# Designing a minibinder against a peptidase A2 domain

The target is a peptidase A2 domain-containing protein from Pseudohongiella nitratireducens.

Target sequence: MLSKSQAETPAQASLDIIHSGDIPLTQTGAGSYTVNAVIGGIDAEFLLDTGASMVTVNTQFFEQLRDSTDVTRVKRVGARLASGKVEILDVYRVSSFLLNGACELGPLEIAVLPRGGRNLLGMNALQQAAPLNMSFTPPKMNLAGCMHRLEASL

Starting minibinder: NDDYYLYLETYPVHEDDPDNARVPIPLPPDENGQPIRNIYHFRRVGDEWHPYRTIRVPVDPGDQ

Modelled complex:
Amino acid sequence: MLSKSQAETPAQASLDIIHSGDIPLTQTGAGSYTVNAVIGGIDAEFLLDTGASMVTVNTQFFEQLRDSTDVTRVKRVGARLASGKVEILDVYRVSSFLLNGACELGPLEIAVLPRGGRNLLGMNALQQAAPLNMSFTPPKMNLAGCMHRLEASL
Amino acid sequence: NDDYYLYLETYPVHEDDPDNARVPIPLPPDENGQPIRNIYHFRRVGDEWHPYRTIRVPVDPGDQ
């Protein structure tokens, strides 16, 4: 029995990979994972963080965003941190959130930390692009909800 | 400390007036199995919210 060479052709494998919604992740020196994202034309590194309920940005990022586009606070939330500390954060709605130049999400709510720190890719964004699968060798995530947006932008 | 930013759970805020807010947060049930929560009280000073009181209260089973 001869197997069909079409199933093993590089072109078929490449098309599956291109349309799979795979997003390469960068592993930090501490072992966490990051991905680049753009909001309102402002790009930054975001920490993949399933322990955060929502996308969260630091003050420096938010000041750049506010300078480049109109933003309106849509609500406030109470945020409980790992320390047990509780803070009130302002929440803004953004119309688009572009992951890795390829996966456009939105509209999304983002919370603003009143200090420095990492920008967090939290669960509200990940759930919008669900289902989510991760692998570590190589580090990547698959966001099946983004496949239609990748195809549209190509 | 960056560790505090990595875990972040969000909860509704009840804004009683422009300068006063409450954040109810569920806790594990007490030793008798009673559902309980902390209510964190905040007062606004300028652009900042300052915690000033936390009370622990029971939760009616239907008010989850």
């Amino acid at each position: 029995m001869l197997s069909k060479s079409q199933a093993e052709t590089p072109a078929q494998a490449s098309l599956d990979i291109i349309h799979s919604g795979d997003i390469p992740l960068t592993q930090t020196g501490a072992g966490s994972y990051t991905v680049n994202a753009v909001i309102g034309g402002i790009d930054a590194e975001f920490l993949l963080d399933t322990g955060a309920s929502m996308v969260t940005v630091n003050t420096q990022f938010f000041e750049q965003l506010r300078d480049s586009t109109d933003v309106t606070r849509v609500k406030r939330v109470g945020a409980r941190l790992a320390s047990g500390k509780v803070e009130i954060l302002d929440v803004y709605r953004v119309s688009s959130f572009l992951l890795n130049g390829a996966c456009e999400l939105g509209p999304l709510e983002i919370a603003v930390l009143p200090r420095g720190g990492r920008n967090l890719l939290g669960m509200n964004a990940l759930q919008q692009a669900a289902p989510l699968n991760m692998s570590f060798t190589p580090p990547k995530m698959n966001l099946a909800g983004c496949m239609h947006r990748l195809e549209a932008s190509l | 400390n960056d560790d505090y930013y990595l875990y972040l759970e969000t909860y509704p805020v009840h804004e009683d007036d422009p300068d006063n807010a409450r954040v109810p947060i569920p806790l594990p049930p007490d030793e008798n199995g009673q559902p309980i929560r902390n209510i964190y009280h905040f007062r606004r000073v300028g652009d900042e919210w300052h915690p000033y009181r936390t009370i622990r209260v029971p939760v009616d089973p239907g008010d989850q």

All structures and binding changes below are computed predictions, with nothing measured in the lab.

## 1. A21V/I25A/R44Y

A21V/I25A/R44Y underperforms the starting design, our first template, by a wide margin in silico. In the template, binder Ile25 rests against target Arg80 and Val86, Ala21 grazes target Ile88, and Arg44 sits near the like-charged target Arg76. The mutant cannot be placed reliably. Alanine may leave a gap at position 25, though any of the mutations could be responsible.

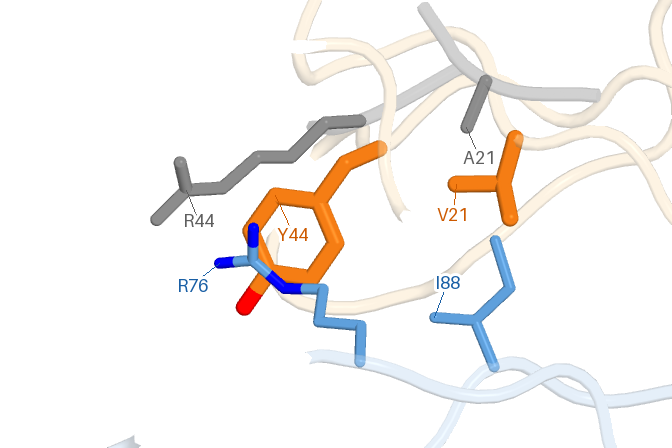
A21V and R44Y overlaid on the template's pose near target Arg76 and Ile88, with old side chains gray, new ones orange and target residues blue. The close-ups each come from a single predicted structure, whose polar contacts are dashed; the text goes by what most predictions agree on, which may be fewer bonds.

## 2. Y4D/L8F/I25W

Y4D/L8F/I25W is predicted to destabilize the complex severely. Binder residue 4 loses target Ser83, Phe8 trades target Leu81 for Met54, and Trp25 keeps target Arg80 but loses Val86. The whole pose shifts, perhaps to make room for the larger rings.

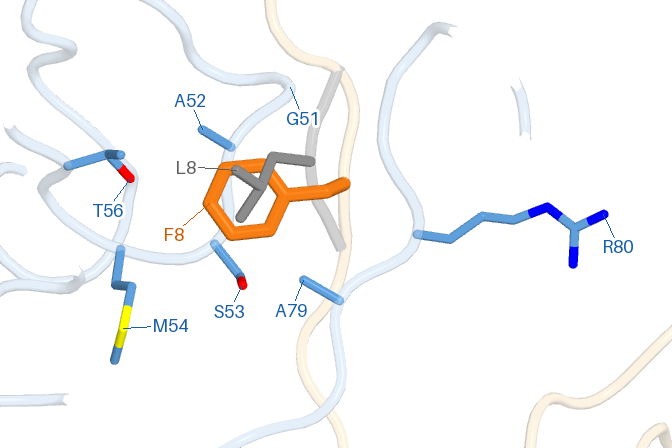
L8F near target Ala52, Met54 and Ala79.

## 3. L8V/T10P/F42L

L8V/T10P/F42L underperforms in silico. Shortening binder residue 8 forfeits target Ala79 and Leu81, while Leu42 no longer reaches target Val86. Proline has no amide hydrogen to donate, and binder residue 10 loses its backbone hydrogen bond to target Ser53, along with its Met54 contact. Each loss could contribute.

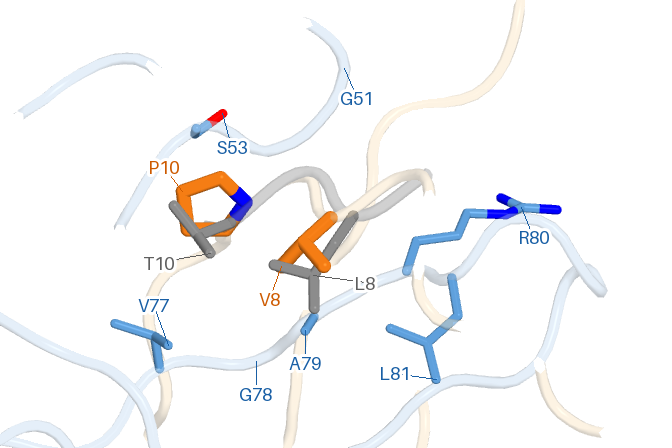
L8V and T10P near target Ser53, Val77, Ala79 and Leu81.

## 4. Y4N/L8M

Y4N/L8M is predicted to stabilize the complex and becomes the template. Binder Met8 keeps leucine's backbone bonds to target Gly51 and Ser53 and its contacts with Ala52, Ala79 and Leu81. Asn4 leaves target Ser83, and neighboring binder Tyr5 gains a hydrogen bond to target Glu87. That bond, or methionine's flexibility, may account for the gain.

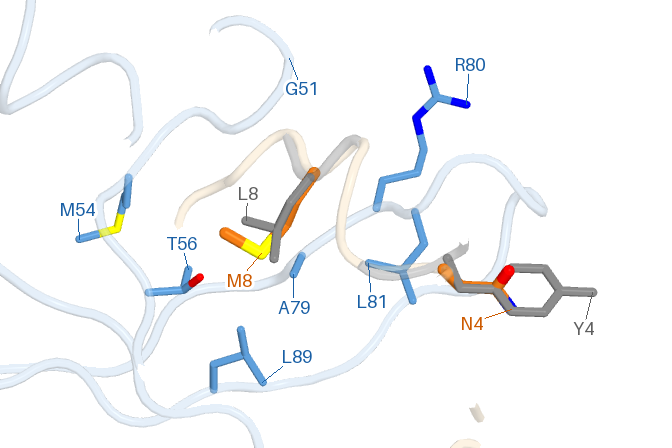
L8M and Y4N near target Gly51, Ala79 and Leu81.

## 5. L6Q/Y40F

L6Q/Y40F performs on a par with the template in silico and is not kept. Binder Gln6 settles against target Leu47, which leucine only brushed, and binder Asp3 gains a salt bridge to target Arg115, with no net benefit. Phe40 still covers target Val86, suggesting that tyrosine's hydroxyl is dispensable.

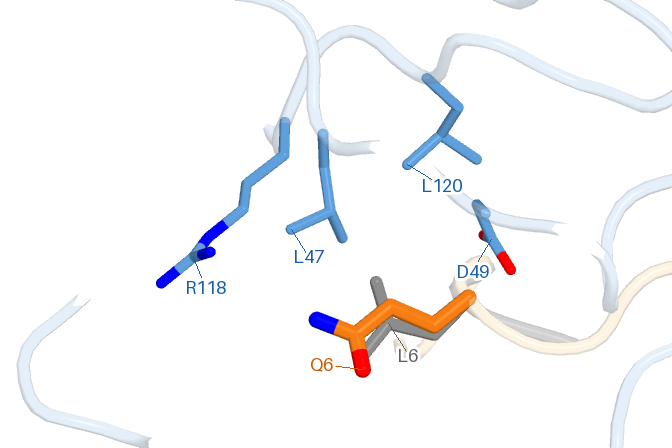
L6Q near target Leu47, Asp49 and Leu120.

## 6. M8V/T10L

A large destabilization is predicted for M8V/T10L, and no dependable pose emerges. In the template, both binder residues anchor their backbones to target Ser53, with Met8 against target Ala79 and Leu81 and Thr10 against Met54 and Val77. Valine may be too short for the first spot, or leucine too bulky for the second.

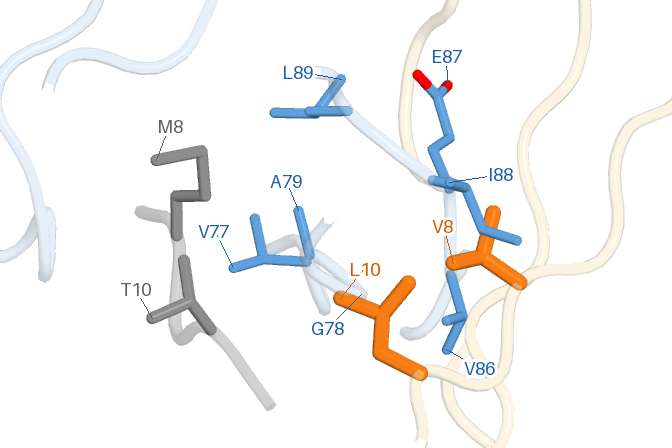
M8V and T10L overlaid on the template's pose near target Val77, Ala79 and Leu89.

## 7. I25R/W49M

I25R/W49M badly underperforms in silico, leaving the binder's placement uncertain. Binder Ile25 had covered target Arg80 and Val86, and Trp49 had lain against target Arg76 and Ile88. Arginine would bring a positive charge beside target Arg80, while methionine offers less surface than tryptophan. Either could hurt.

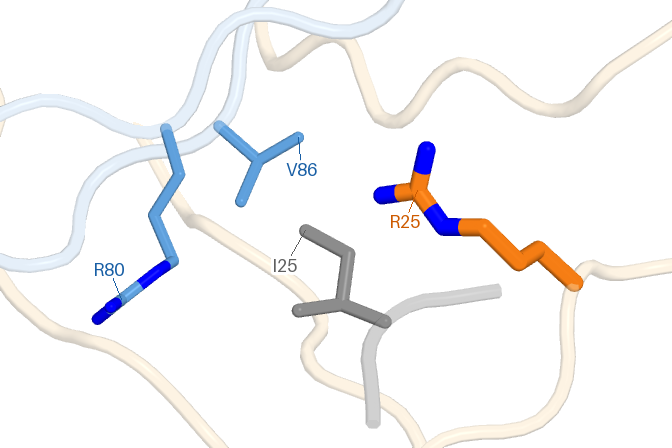
I25R overlaid on the template's pose near target Arg80 and Val86.

## 8. Y7Q/V23I/Y40V

Y7Q/V23I/Y40V is predicted to destabilize the complex. Binder Gln7 loses target Leu81 but forms a backbone bond with Ala82. Ile23 retains target Gly78 and Ile88, and Val40 retains Val86, though presumably with less coverage than a ring. Elsewhere, binder Tyr5 loosens against target Glu87 and binder Trp49 leaves target Arg76.

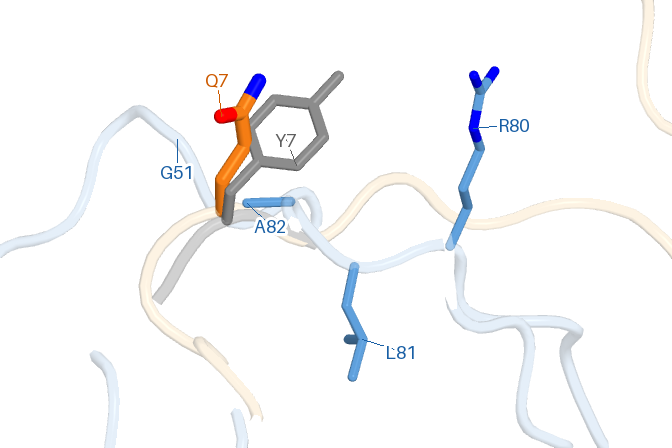
Y7Q near target Leu81 and Ala82.

## 9. N1Q/Y5R

The N1Q/Y5R mutant underperforms in silico. Binder residue 1 makes no lasting contact either way, which points to position 5. There, tyrosine touched target Leu81 and Leu113 and hydrogen-bonded to Glu87 and Arg115. Arginine keeps only Leu113 and puts its charge near target Arg115, a likely source of repulsion.

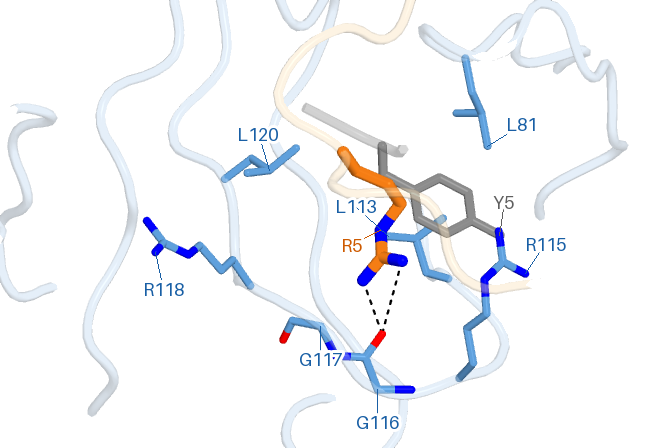
Y5R near target Leu81, Leu113 and Arg115.

## 10. Y5L/L6E/Y11F

Y5L/L6E/Y11F leaves predicted stability essentially unchanged, so the template stays. Binder Glu6 contacts target Leu47, and Phe11 preserves the backbone bond to target Gly78 and the contact with Arg80. Like arginine, Leu5 keeps only target Leu113. This suggests that charge was the problem in the previous mutant, although the other mutations might be compensating here.

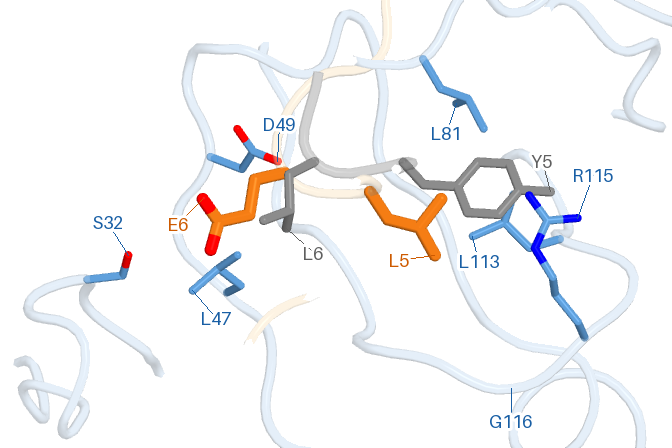
Y5L and L6E near target Leu47, Leu113 and Arg115.

## 11. E9Q/E15T

E9Q/E15T underperforms the template in silico. Binder Glu9 loses its salt bridge to target Arg80, and Glu15 its bridge to target Arg76. Gln9 adds hydrogen bonds to target Gly51 and Ser53, but Thr15 finds no steady partner, and binder Tyr5 slips off target Leu81 and Glu87. This mutant alone cannot show which loss matters.

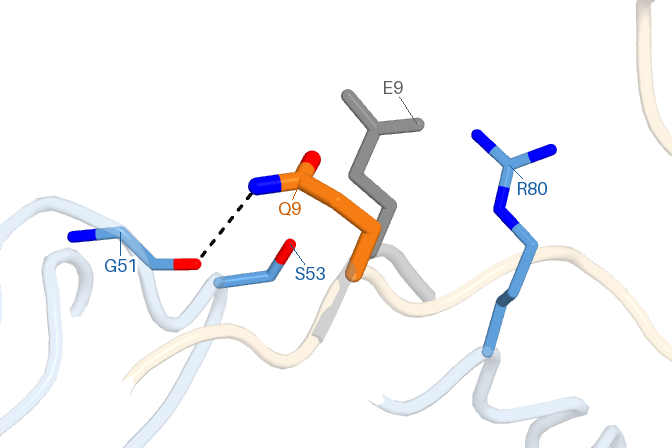
E9Q near target Gly51, Ser53 and Arg80.

## 12. M8L/T10M/I25Y

M8L/T10M/I25Y is predicted to be strongly destabilizing, and no trustworthy pose results. Leucine was accommodated at binder position 8 in the starting design, so suspicion falls on the others. Met10 may crowd target Ser53, Met54 and Val77, while Tyr25 may be too large to sit over target Arg80 and Val86.

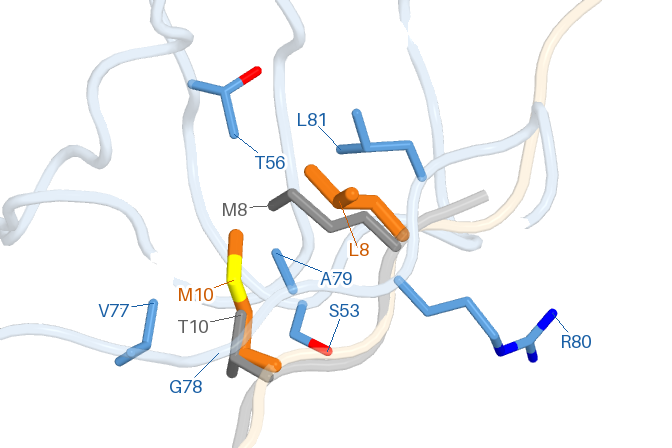
M8L and T10M near target Ser53, Val77, Ala79 and Leu81.

## 13. L6E/E9K/Y40W

L6E/E9K/Y40W outperforms the template in silico and replaces it. Binder Glu6 meets target Leu47, and the broader Trp40 ring extends from target Val86 to Lys85. Lys9 gives up the salt bridge to target Arg80 but retains their backbone pairing, so that bridge appears expendable. Trp40's added coverage is a plausible benefit, though it is never tested alone.

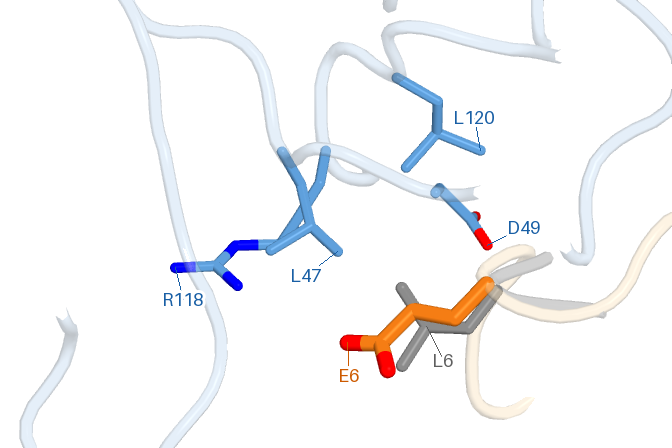
L6E near target Leu47, Asp49 and Arg118.

## 14. D3E/Y7G

D3E/Y7G is predicted to stabilize the complex further and is carried forward as the template. Where aspartate had no steady partner, the longer binder Glu3 reaches target Leu81 and forms a salt bridge with Lys85. Gly7 exchanges tyrosine's contacts with target Leu81 and Ala82 for a backbone hydrogen bond to Asp49.

Glycine's flexibility may let the loop rearrange. Binder Lys9 now bonds to the backbone of target Gly51, while binder Met8 leaves target Gly51 and Ala52 and lies against Thr56 and Leu89.

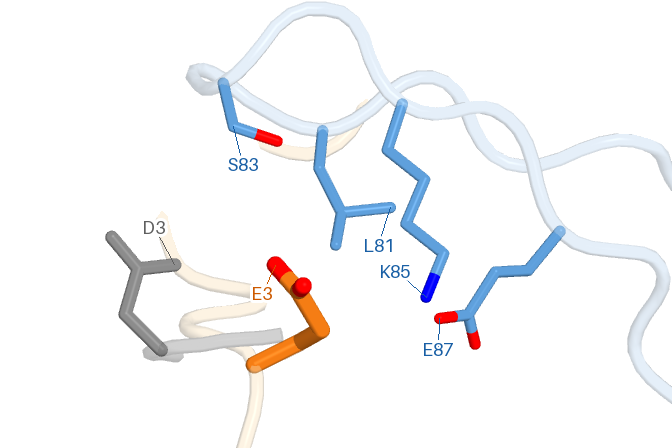
D3E near target Leu81 and Lys85.

## 15. M8V/K9E/W40Y

M8V/K9E/W40Y underperforms sharply in silico. Binder Val8 touches target Leu81 and Leu120 instead of Thr56 and Leu89. Glu9 loses the bond to target Gly51 without recovering the Arg80 salt bridge. Target Lys85 loses both the ring contact from binder position 40 and its bridge to binder Glu3, so several recent gains vanish together.

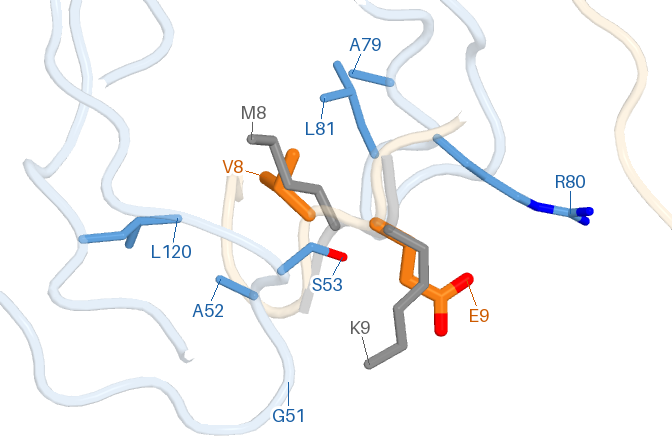
M8V and K9E near target Gly51, Arg80, Leu81 and Leu120.

## 16. E15D/E48S

E15D/E48S makes no appreciable difference in silico and is set aside. Binder Asp15 preserves the salt bridge to target Arg76, suggesting that charge matters more than length here. Ser48 gives up only a glancing contact with target Arg115.

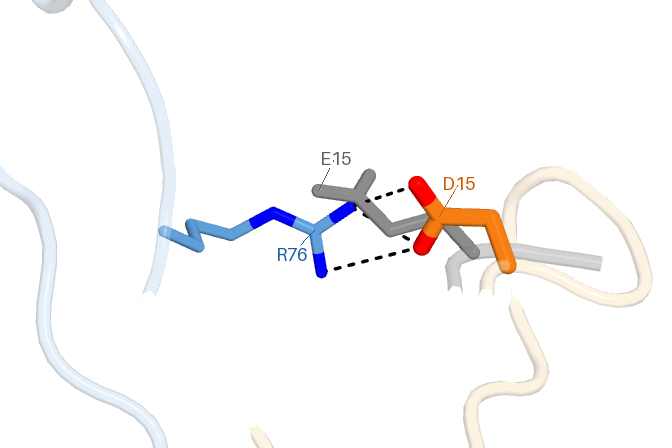
E15D beside target Arg76.

## 17. E3P/E15Y

The prediction for E3P/E15Y is a destabilized complex. Binder Pro3 loses target Leu81 and the Lys85 salt bridge, while Tyr15 merely skims target Arg76. Binder Tyr5 also leaves target Glu87 and Leu113. New backbone bonds, from binder Asp2 to target Ala82 and binder Met8 to target Gly51, apparently fail to compensate.

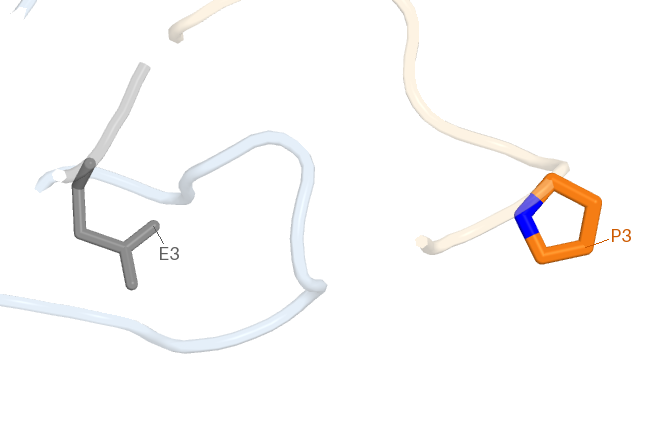
E3P with the old binder overlaid on the new pose, and no target residue close enough to draw.

## 18. E15D/I25V

E15D/I25V roughly matches the template in silico and is not adopted. Binder Asp15 again pairs with target Arg76, and Val25 keeps isoleucine's contacts with target Arg80 and Val86. A compact, branched hydrophobic side chain seems sufficient at position 25.

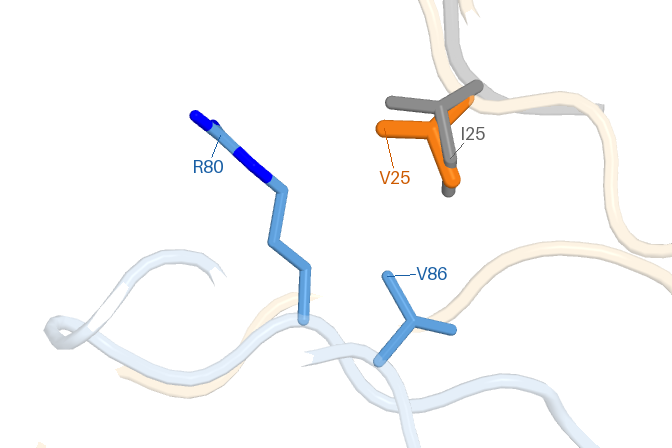
I25V beside target Arg80 and Val86.

## 19. M8W/K9T/T10S

Predicted stability holds about level with M8W/K9T/T10S, and the template stands. Binder Trp8 hydrogen-bonds to target Thr56 and spreads across Ser53, Met54, Val77, Ala79, Leu89 and Ala111. Thr9 loses the bond to target Gly51, while Ser10 keeps its backbone bond to target Ser53 but sheds threonine's packing. The gains and losses may cancel.

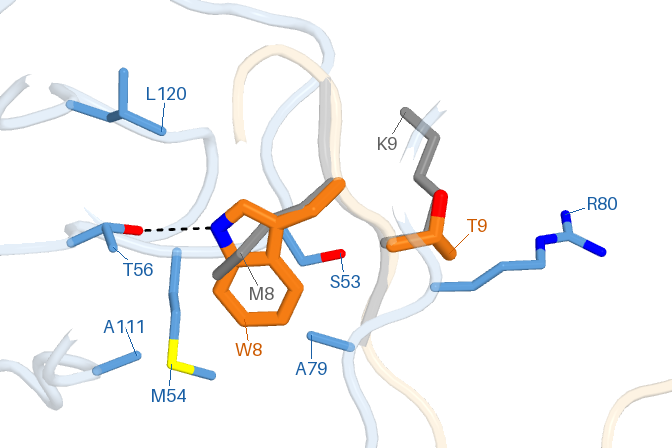
M8W and K9T near target Met54, Thr56, Arg80 and Ala111.

## The final design

Mutant 14 is the best design overall, carrying D3E/Y4N/L6E/Y7G/L8M/E9K/Y40W. It far outperforms the start in silico, with a confidently predicted interface.

Final sequence: NDENYEGMKTYPVHEDDPDNARVPIPLPPDENGQPIRNIWHFRRVGDEWHPYRTIRVPVDPGDQ

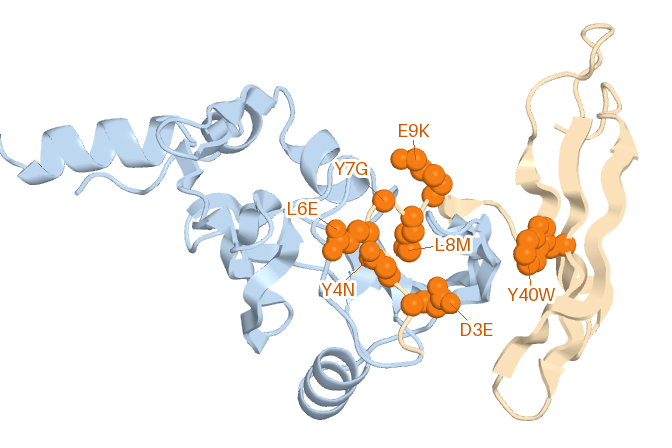
The final complex, with the target pale blue, the binder pale orange and side chains that differ from the start as orange spheres.

## What this target wants

The predictions favor a binder that pairs backbones with the target: binder residues 9 and 11 with target Arg80 and Gly78, and binder residue 8 with target Ser53. Position 8 suits a long hydrophobic side chain such as methionine, with tryptophan tolerated alongside a smaller residue 10. Position 10 favors threonine or serine, while position 9 does not need an acid.

The target's Val86 and Ile88 surface calls for hydrophobic cover from binder Val13, Val23, Ile25, Trp40, Phe42 and Trp49. Isoleucine or valine fits position 25, and an aromatic ring is favored at 40.

At the edges, the predictions favor glutamate at binder position 3 for target Lys85 and either acid at 15 for target Arg76. Glycine at 7 accompanies the best loop arrangement, and tyrosine or leucine at 5 covers target Leu113.

The substitutions to avoid are arginine at binder position 5, valine or phenylalanine at 8, proline or large side chains at 10, loss of the acid at 15, and alanine, arginine or aromatics at 25. All appear only in mutants predicted to be weaker, though always with other mutations, so their individual effects remain inferences.